The site considered here on the phosphocarrier protein HPr from Clostridia poses a problem of mixed chemistry. Its strands and loops place methionine and isoleucine beside histidine, amides and charges of both signs, so a binder must cover nonpolar surface while satisfying the polar groups it takes out of water. The binder is a 115-residue nanobody, with three binding loops (CDR1 to CDR3) on a supporting framework. All structures and binding changes are computed, not measured in the laboratory.

Target sequence: MVSEKVIVLNPTGLHARPAAQLIKTAAQFKSHIIISKDNQQGSAKSLIALLGLGIRQGTEITVMAEGPDEEDALSSLIELIRSGFGELKSY

Starting nanobody: QVQLQESGGGLVQPGGSLRLSCAASGSGVHEYVFGWYRQPPGKQREWVATIFSRGSTNYADSVKGRFAISRDNAKNTVYLQMNDLKPEDTAVYYCNAQLDSGKSWGQGTQVTVSS

The two are predicted to dock like this:
């Protein structure tokens, strides 16, 4: 299992469109991928689970992956989250 | 889909131990990520522990060192060993199973820690 903490930077957090982007990326991997926030967890492959976590801009989350492609899965999801889902303005 | 049935709840004294069981049935049980959640009286359901399909575990800070999650794939059963129980551990405990986008819950088992 591999894991990394990341702060969600985009204005809408993991709402409908960012959540759909995250699920699309997560679904490419065979590994189980779990998002943890405070005392809640959910599958990165489930829209209902992601929306239920209530992740907003500024929320720190932990991404965990376990499986045959766990390192690639973690790296891809962390990169997507840090990119801000296309909602961040470049300076 | 899997169906889940919790058992092993009860009344224990502070400092006591209990082992909860979650019997899973359905197809592909060994591929699921399992977890335990709990709902204290008058509070929201909160995550307790997770066990991945390959056996990796993760725990909430409030239970680390006291609780141990395990799975027996031959019996399609997930366990929560609860040691050094405290009054604040009083809750209905729920088993949870996740695979991709699917999620299943058991009906819960009551754990009461009281003098």
């Amino acid at each position: 299992m591999v894991s990394e903490k990341v702060i969600v930077l985009n204005p809408t957090g993991l709402h409908a469109r960012p959540a759909a982007q995250l699920i699309k990326t997560a679904a490419q991997f065979k590994s189980h991928i779990i998002i943890s926030k405070d005392n809640q967890q959910g599958s990165a492959k489930s829209l209902i689970a992601l929306l239920g976590l209530g992740i907003r801009q500024g929320t720190e989350i932990t991404v965990m992956a376990e499986g045959p492609d766990e390192e690639d899965a973690l790296s891809s999801l962390i990169e997507l989250i840090r990119s801000g889902f296309g909602e961040l303005k470049s300076y | 889909q899997v169906q889940l049935q919790e058992s092993g709840g009860g009344l224990v004294q502070p400092g006591g131990s209990l082992r909860l069981s979650c019997a899973a049935s359905g197809s592909g049980v060994h591929e699921y990520v399992f977890g335990w959640y709990r709902q204290p009286p008058g509070k929201q359901r909160e995550w307790v522990a997770t066990i991945f399909s390959r056996g990796s575990t993760n725990y909430a800070d409030s239970v680390k060192g006291r609780f141990a999650i395990s799975r027996d794939n031959a019996k399609n059963t997930v366990y929560l060993q609860m040691n050094d129980l405290k009054p604040e551990d009083t809750a209905v405990y729920y088993c949870n199973a996740q695979l991709d986008s699917g999620k299943s819950w058991g009906q819960g088992t009551q754990v009461t820690v009281s003098s």

Numbering is sequential along each chain and follows no antibody scheme. HPr residues are marked as the target's, and all others belong to the nanobody. In the starting model, CDR2 lies against target M1, H32, I34 and E66, the framework bonds to target N39 through Q41, and CDR3 reaches target S43 and K45. Each variant is compared with the parent sequence, the best design up to that point.

## Variant 1: positions 58 and 101

With N58T and S101D included, the nanobody is predicted to outbind the parent sequence. T58 still rests against target M64 but gives up the asparagine's hydrogen bond to target Q41, to which Y37 also stops bonding. D101 touches target S46 as the serine did. These contacts do not explain the gain. Both mutations are carried forward.

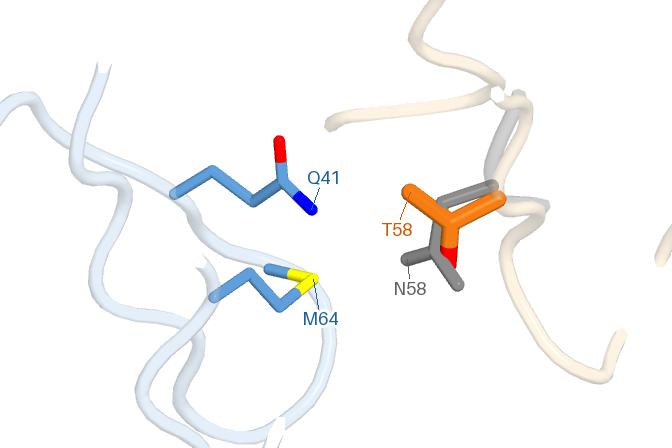
N58T beside target Q41 and M64, with the old side chain gray, the new one orange and target residues blue. Only one of the repeated predictions is pictured each time, with dashes for its possible hydrogen bonds; the text follows the consensus of the predictions, so the two can differ.

## Variant 2: positions 56 and 99

Upon S56Y and L99H, the complex is predicted to form far less readily, and no reliable binding geometry emerges. S56 had touched target M1 and bonded to target E66 through both backbone and side chain, while L99 only grazed target H32. Tyrosine may be too bulky for the serine's place, although its effect is not isolated.

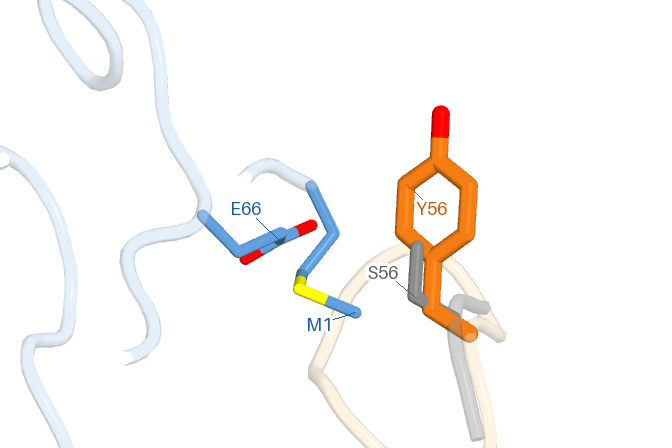
S56Y with target M1 and E66.

## Variant 3: positions 31, 54 and 101

The expected effect of E31N, R54G and D101Y is weaker binding. N31 preserves the backbone bond to target H32, but Y101 only brushes target K45 and S46. G54 keeps its backbone bond to target E66 while losing the arginine's contacts along target E66, G67 and P68, a plausible source of the loss.

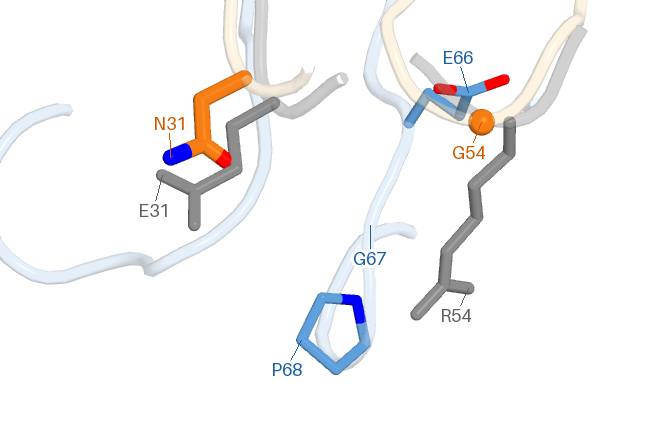
R54G and E31N with target E66, G67 and P68.

## Variant 4: positions 31, 102 and 103

For E31D, G102Y and K103E, the computed verdict is strongly stabilizing for binding. D31 retains the backbone bond to target H32, and positions 102 and 103 make no lasting contact before or after. Framework E46 gains a hydrogen bond to target N39, which hardly explains so large a change. Altered loop shape or a more negative charge may contribute. All three mutations join the parent sequence.

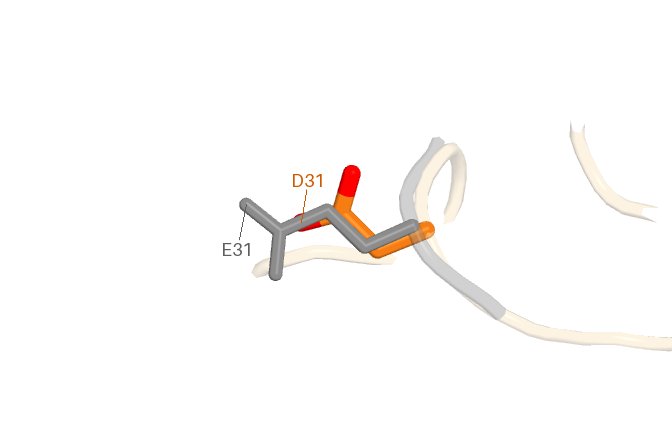
E31D, with no target residue near enough to be drawn.

## Variant 5: positions 54 and 55

R54V with G55Y reads as a large loss in predicted affinity. Neither new residue holds a contact, so the arginine's grip on target E66 through P68 disappears, along with bonds from S53 to target H32 and from E46 to target N39. Glycine may permit a CDR2 turn that tyrosine resists.

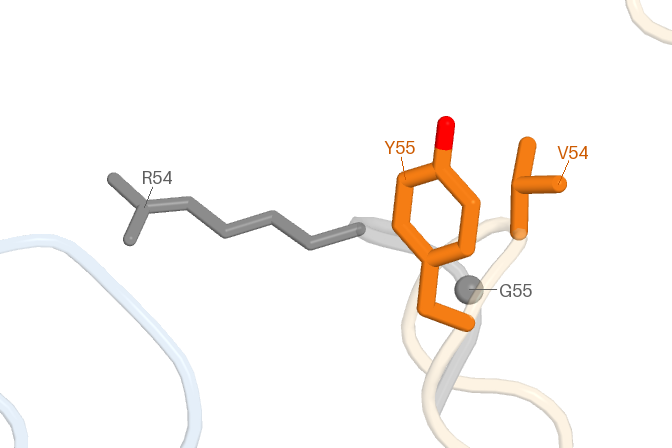
R54V and G55Y, with the old binder laid onto the new pose and no target residue close enough to draw.

## Variant 6: positions 33 and 50

When the nanobody is modified through V33N and T50H, its modelled affinity falls sharply. N33 adds a hydrogen bond to target H32, and H50 reaches target I34 while still bonding to target Q41. However, W47 loses its bond to target Q41, and S53 its backbone bond to target E66. The new contacts appear to come at their neighbours' expense.

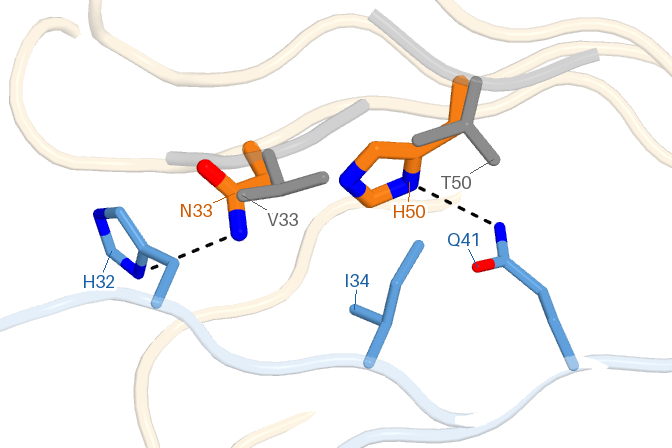
T50H and V33N with target H32, I34 and Q41.

## Variant 7: positions 33 and 100

As long as it carries V33I and D100M, the nanobody is expected to fall far short of the parent sequence, and its placement becomes uncertain. V33 had rested on target H32, while D100 made a backbone bond to target S43 and a salt bridge with target K45. Methionine cannot replace that charge pairing, and isoleucine may crowd the histidine.

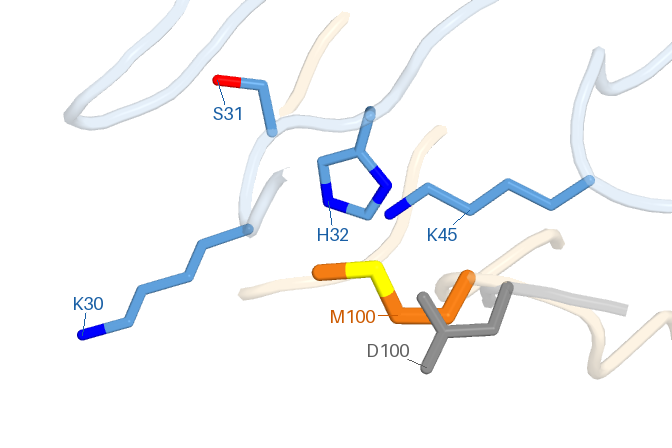
D100M with target K30, S31, H32 and K45.

## Variant 8: positions 52, 53 and 100

Upon F52L, S53N and D100N, the modelled complex forms much less readily and has no dependable structure. In the parent sequence, F52 spans target M1, H32, I34 and E66, and S53 bonds to target H32 and E66. The ring, the hydroxyl and the charge facing target K45 vanish together, so the cause cannot be singled out.

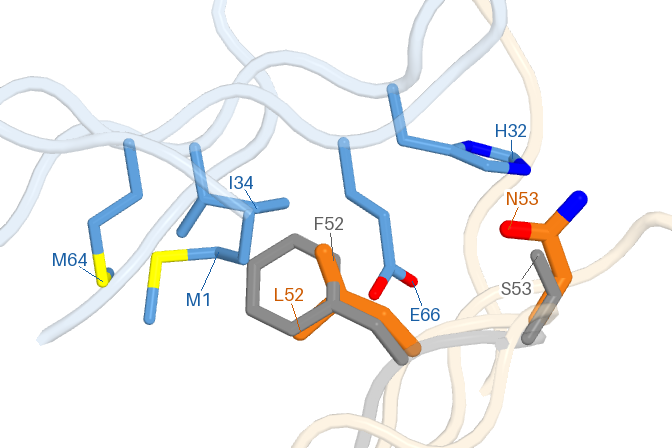
F52L and S53N with target M1, H32, I34, M64 and E66.

## Variant 9: positions 58 and 100

The predicted effect of T58N and D100F is much weaker binding, with no trustworthy pose. T58 had contacted target M1 and M64. Since the starting design accommodates N58, suspicion falls more on phenylalanine, which cannot form a salt bridge with target K45.

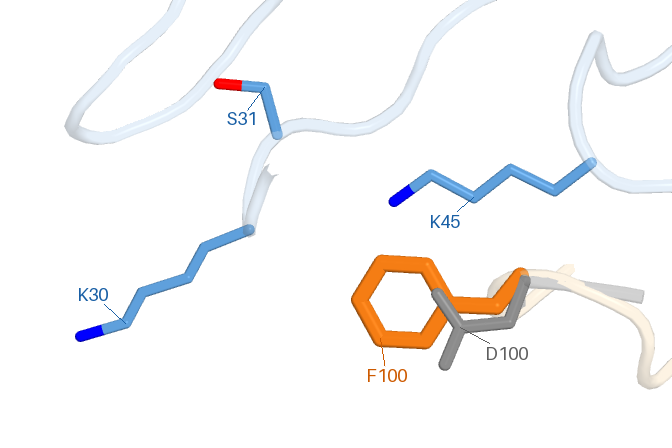
D100F with target K30, S31 and K45.

## Variant 10: positions 50 and 98

T50Y and Q98L are together computed to destabilize binding. Y50 exchanges a hydrogen bond to target Q41 for packing against target I34 and Q41, and L98 cannot bond to the backbone of target S43. Framework contacts with target N39 and Q40 also lapse, suggesting that the larger ring displaces this edge of the interface.

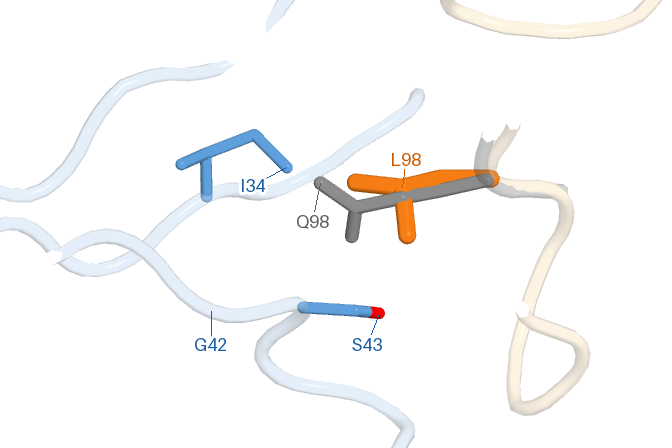
Q98L with target I34, G42 and S43.

## Variant 11: positions 98 and 99

The reading for Q98N with L99R is a gain in predicted affinity. The shorter N98 loses the hydrogen bond to target S43, so that bond appears dispensable. R99 lies against target H32, which leucine scarcely reached, and its longer side chain may account for the benefit. Both mutations are retained.

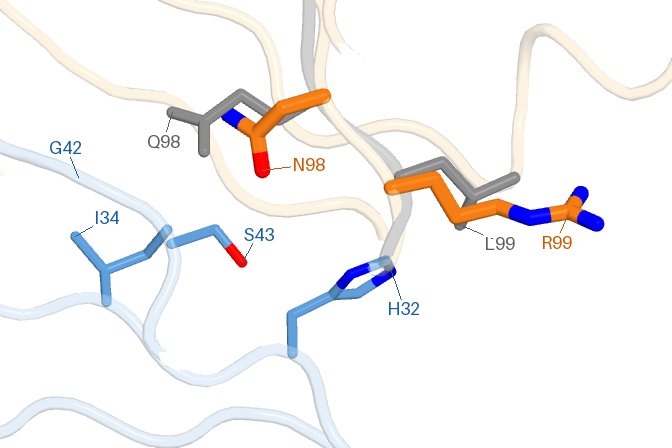
Q98N and L99R with target H32, I34, G42 and S43.

## Variant 12: positions 31, 52 and 54

Through D31I, F52M and R54H, computed affinity drops steeply. I31 keeps the backbone bond to target H32, but M52 lacks the phenylalanine's contact with that residue. H54 adds a bond to target E66 while releasing target G67 and P68, and R45 loses its bond to target Q40. Reduced coverage by CDR2 is a reasonable explanation.

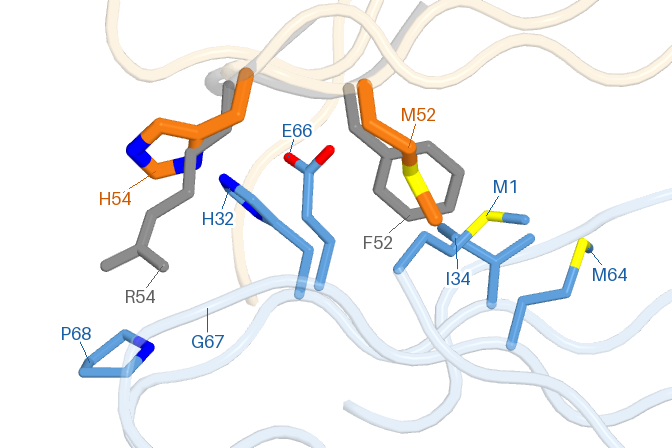
F52M and R54H with target residues including H32, E66, G67 and P68.

## Variant 13: positions 52, 53 and 54

With F52M, S53E and R54T present, the nanobody is predicted to bind far more weakly than the parent sequence. M52 leaves target M1 and H32, and T54 does not reach target G67 or P68. Positions 53, 54 and 56 all lose their backbone bonds to target E66, whose carboxylate the new glutamate may repel.

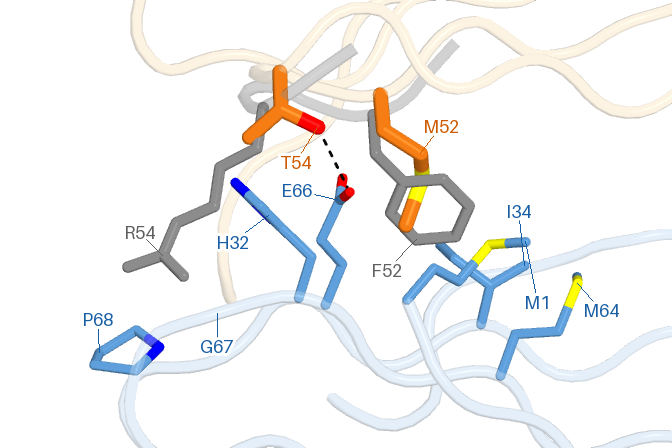
F52M and R54T with target residues including M1, H32, E66 and P68.

## Variant 14: positions 31 and 53

Upon D31N and S53Y, the complex is expected to form far less readily. N31 bonds as before, whereas Y53 leans on target H32 without the serine's bonds to target H32 and E66. R54 slips off target P68 and S56 loses its backbone bond to target E66, as though the ring pushes CDR2 away.

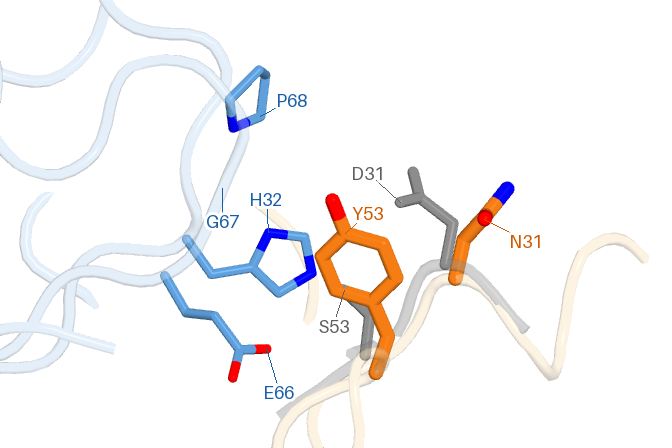
S53Y and D31N with target H32, E66, G67 and P68.

## Variant 15: positions 52, 55 and 101

The modelled effect of F52G, G55N and D101A is much weaker binding, with no well-defined complex. G55 and D101 had only glancing contacts, so removal of the broadly packed F52 ring is the likeliest cause, though a change in loop shape is also possible.

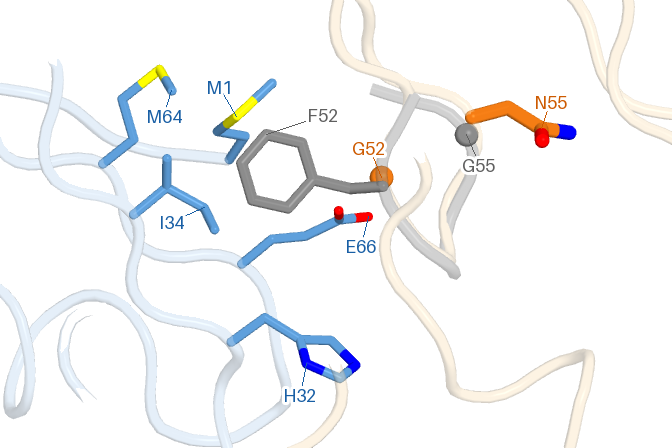
F52G and G55N with target M1, H32, I34, M64 and E66.

## Variant 16: positions 58, 98 and 102

For the reversions T58N, N98Q and Y102G, the predicted verdict is strongly destabilizing for binding. Their own contacts change little, and N58 still meets target M64. Yet R99 leaves target H32 and D100 loses its backbone bond to target S43, suggesting that N98 or Y102 helps to position CDR3.

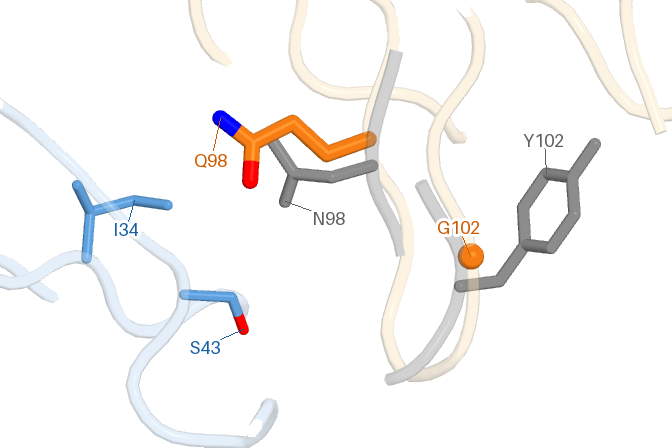
N98Q and Y102G with target I34 and S43.

## Variant 17: positions 31, 53 and 101

D31N, S53R and D101L read as a large loss in computed affinity, and the nanobody cannot be placed reliably. D31 had bonded through its backbone, and D101 only skimmed target K45 and S46. The more probable difficulty is fitting arginine where serine bridged target H32 and E66.

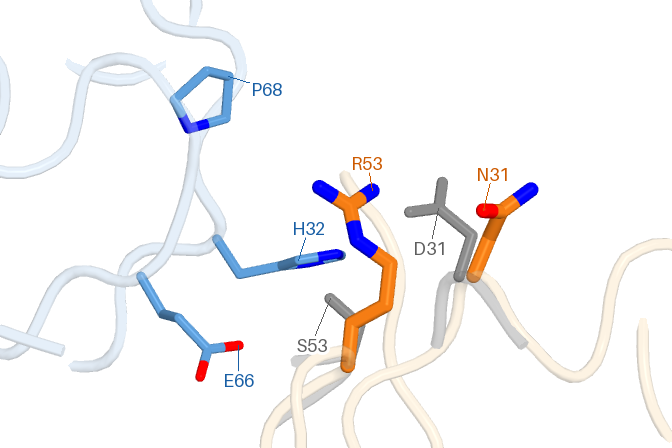
S53R and D31N with target H32, E66 and P68.

## Variant 18: positions 58 and 98

When the nanobody is modified through T58R and N98K, its predicted affinity holds roughly steady. R58 keeps contact with target M64, adds target M1 and bonds to target S3. K98 meets target G42 and F52 reaches target M64, but R99 leaves target H32. Gains and losses may cancel, and the parent sequence is kept.

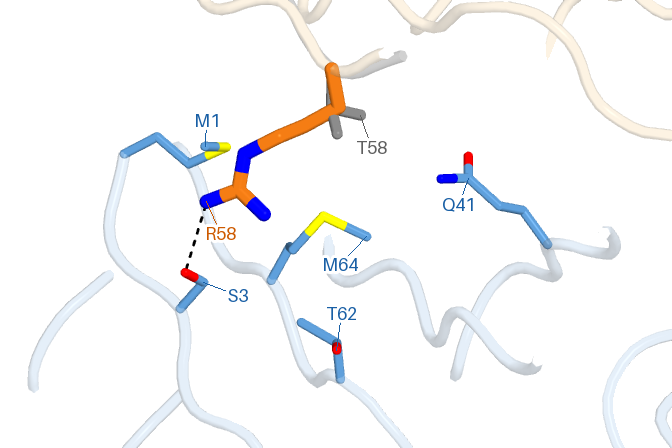
T58R with target M1, S3, Q41, T62 and M64.

## Variant 19: positions 33, 55 and 101

As long as V33L, G55A and D101Y are included, the nanobody is expected to underperform the parent sequence by a wide margin. L33 extends from target H32 to I34, while A55 and Y101 remain peripheral. S53 gains a bond to target E66 as S56 loses its backbone bond there. The contacts do not explain a loss this large, though alanine may strain the CDR2 turn.

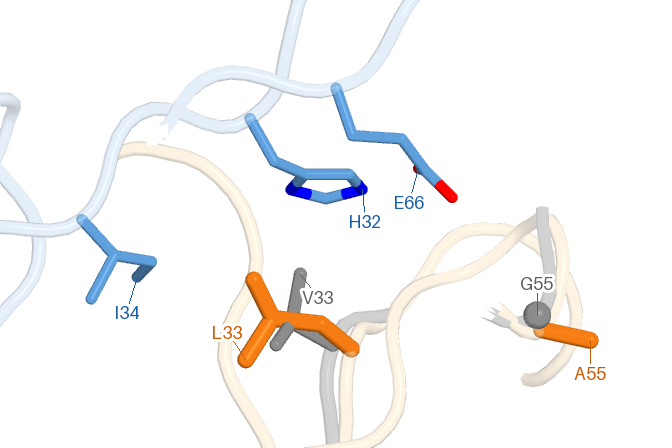
V33L and G55A with target H32, I34 and E66.

## What the predictions favor

The best design is variant 11, which accumulates E31D, N58T, Q98N, L99R, S101D, G102Y and K103E and is predicted to bind far better than the starting nanobody.

Final sequence: QVQLQESGGGLVQPGGSLRLSCAASGSGVHDYVFGWYRQPPGKQREWVATIFSRGSTTYADSVKGRFAISRDNAKNTVYLQMNDLKPEDTAVYYCNANRDDYESWGQGTQVTVSS

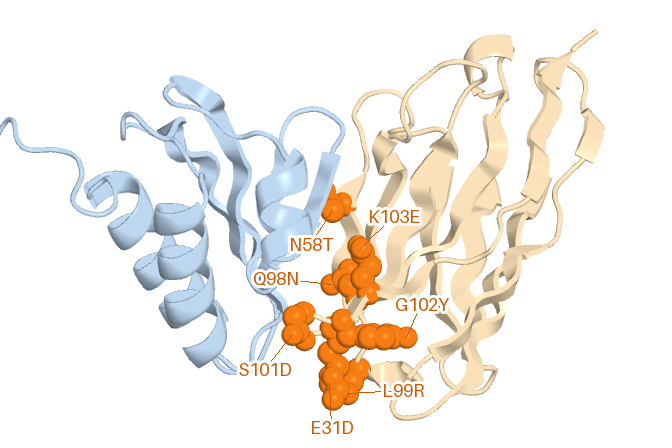
The final complex, with the target pale blue, the nanobody pale orange and side chains that differ from the start as orange spheres.

Because every variant combines mutations, preferences at single positions remain inferences. The predictions favor a CDR2 with an aromatic F52 over target M1, H32 and I34, small hydroxyl-bearing S53 and S56 around target E66, a long R54 reaching target G67 and P68, and a flexible G55. Compact V33 and extended R99 both meet target H32. Along target N39 through Q41, R45, W47 and a small polar T50 supply hydrogen bonds, while an acidic D100 pairs with target K45. Position 58 covers target M64 with threonine and appears to tolerate arginine.

The predictions also favor keeping D31, N98, D101, Y102 and E103, although their side chains contact the target little or not at all. They disfavor variants that remove the ring at 52, shorten 54, neutralize 100 or enlarge 33, 50, 53, 55 or 56, even where the replacement makes new contacts of its own.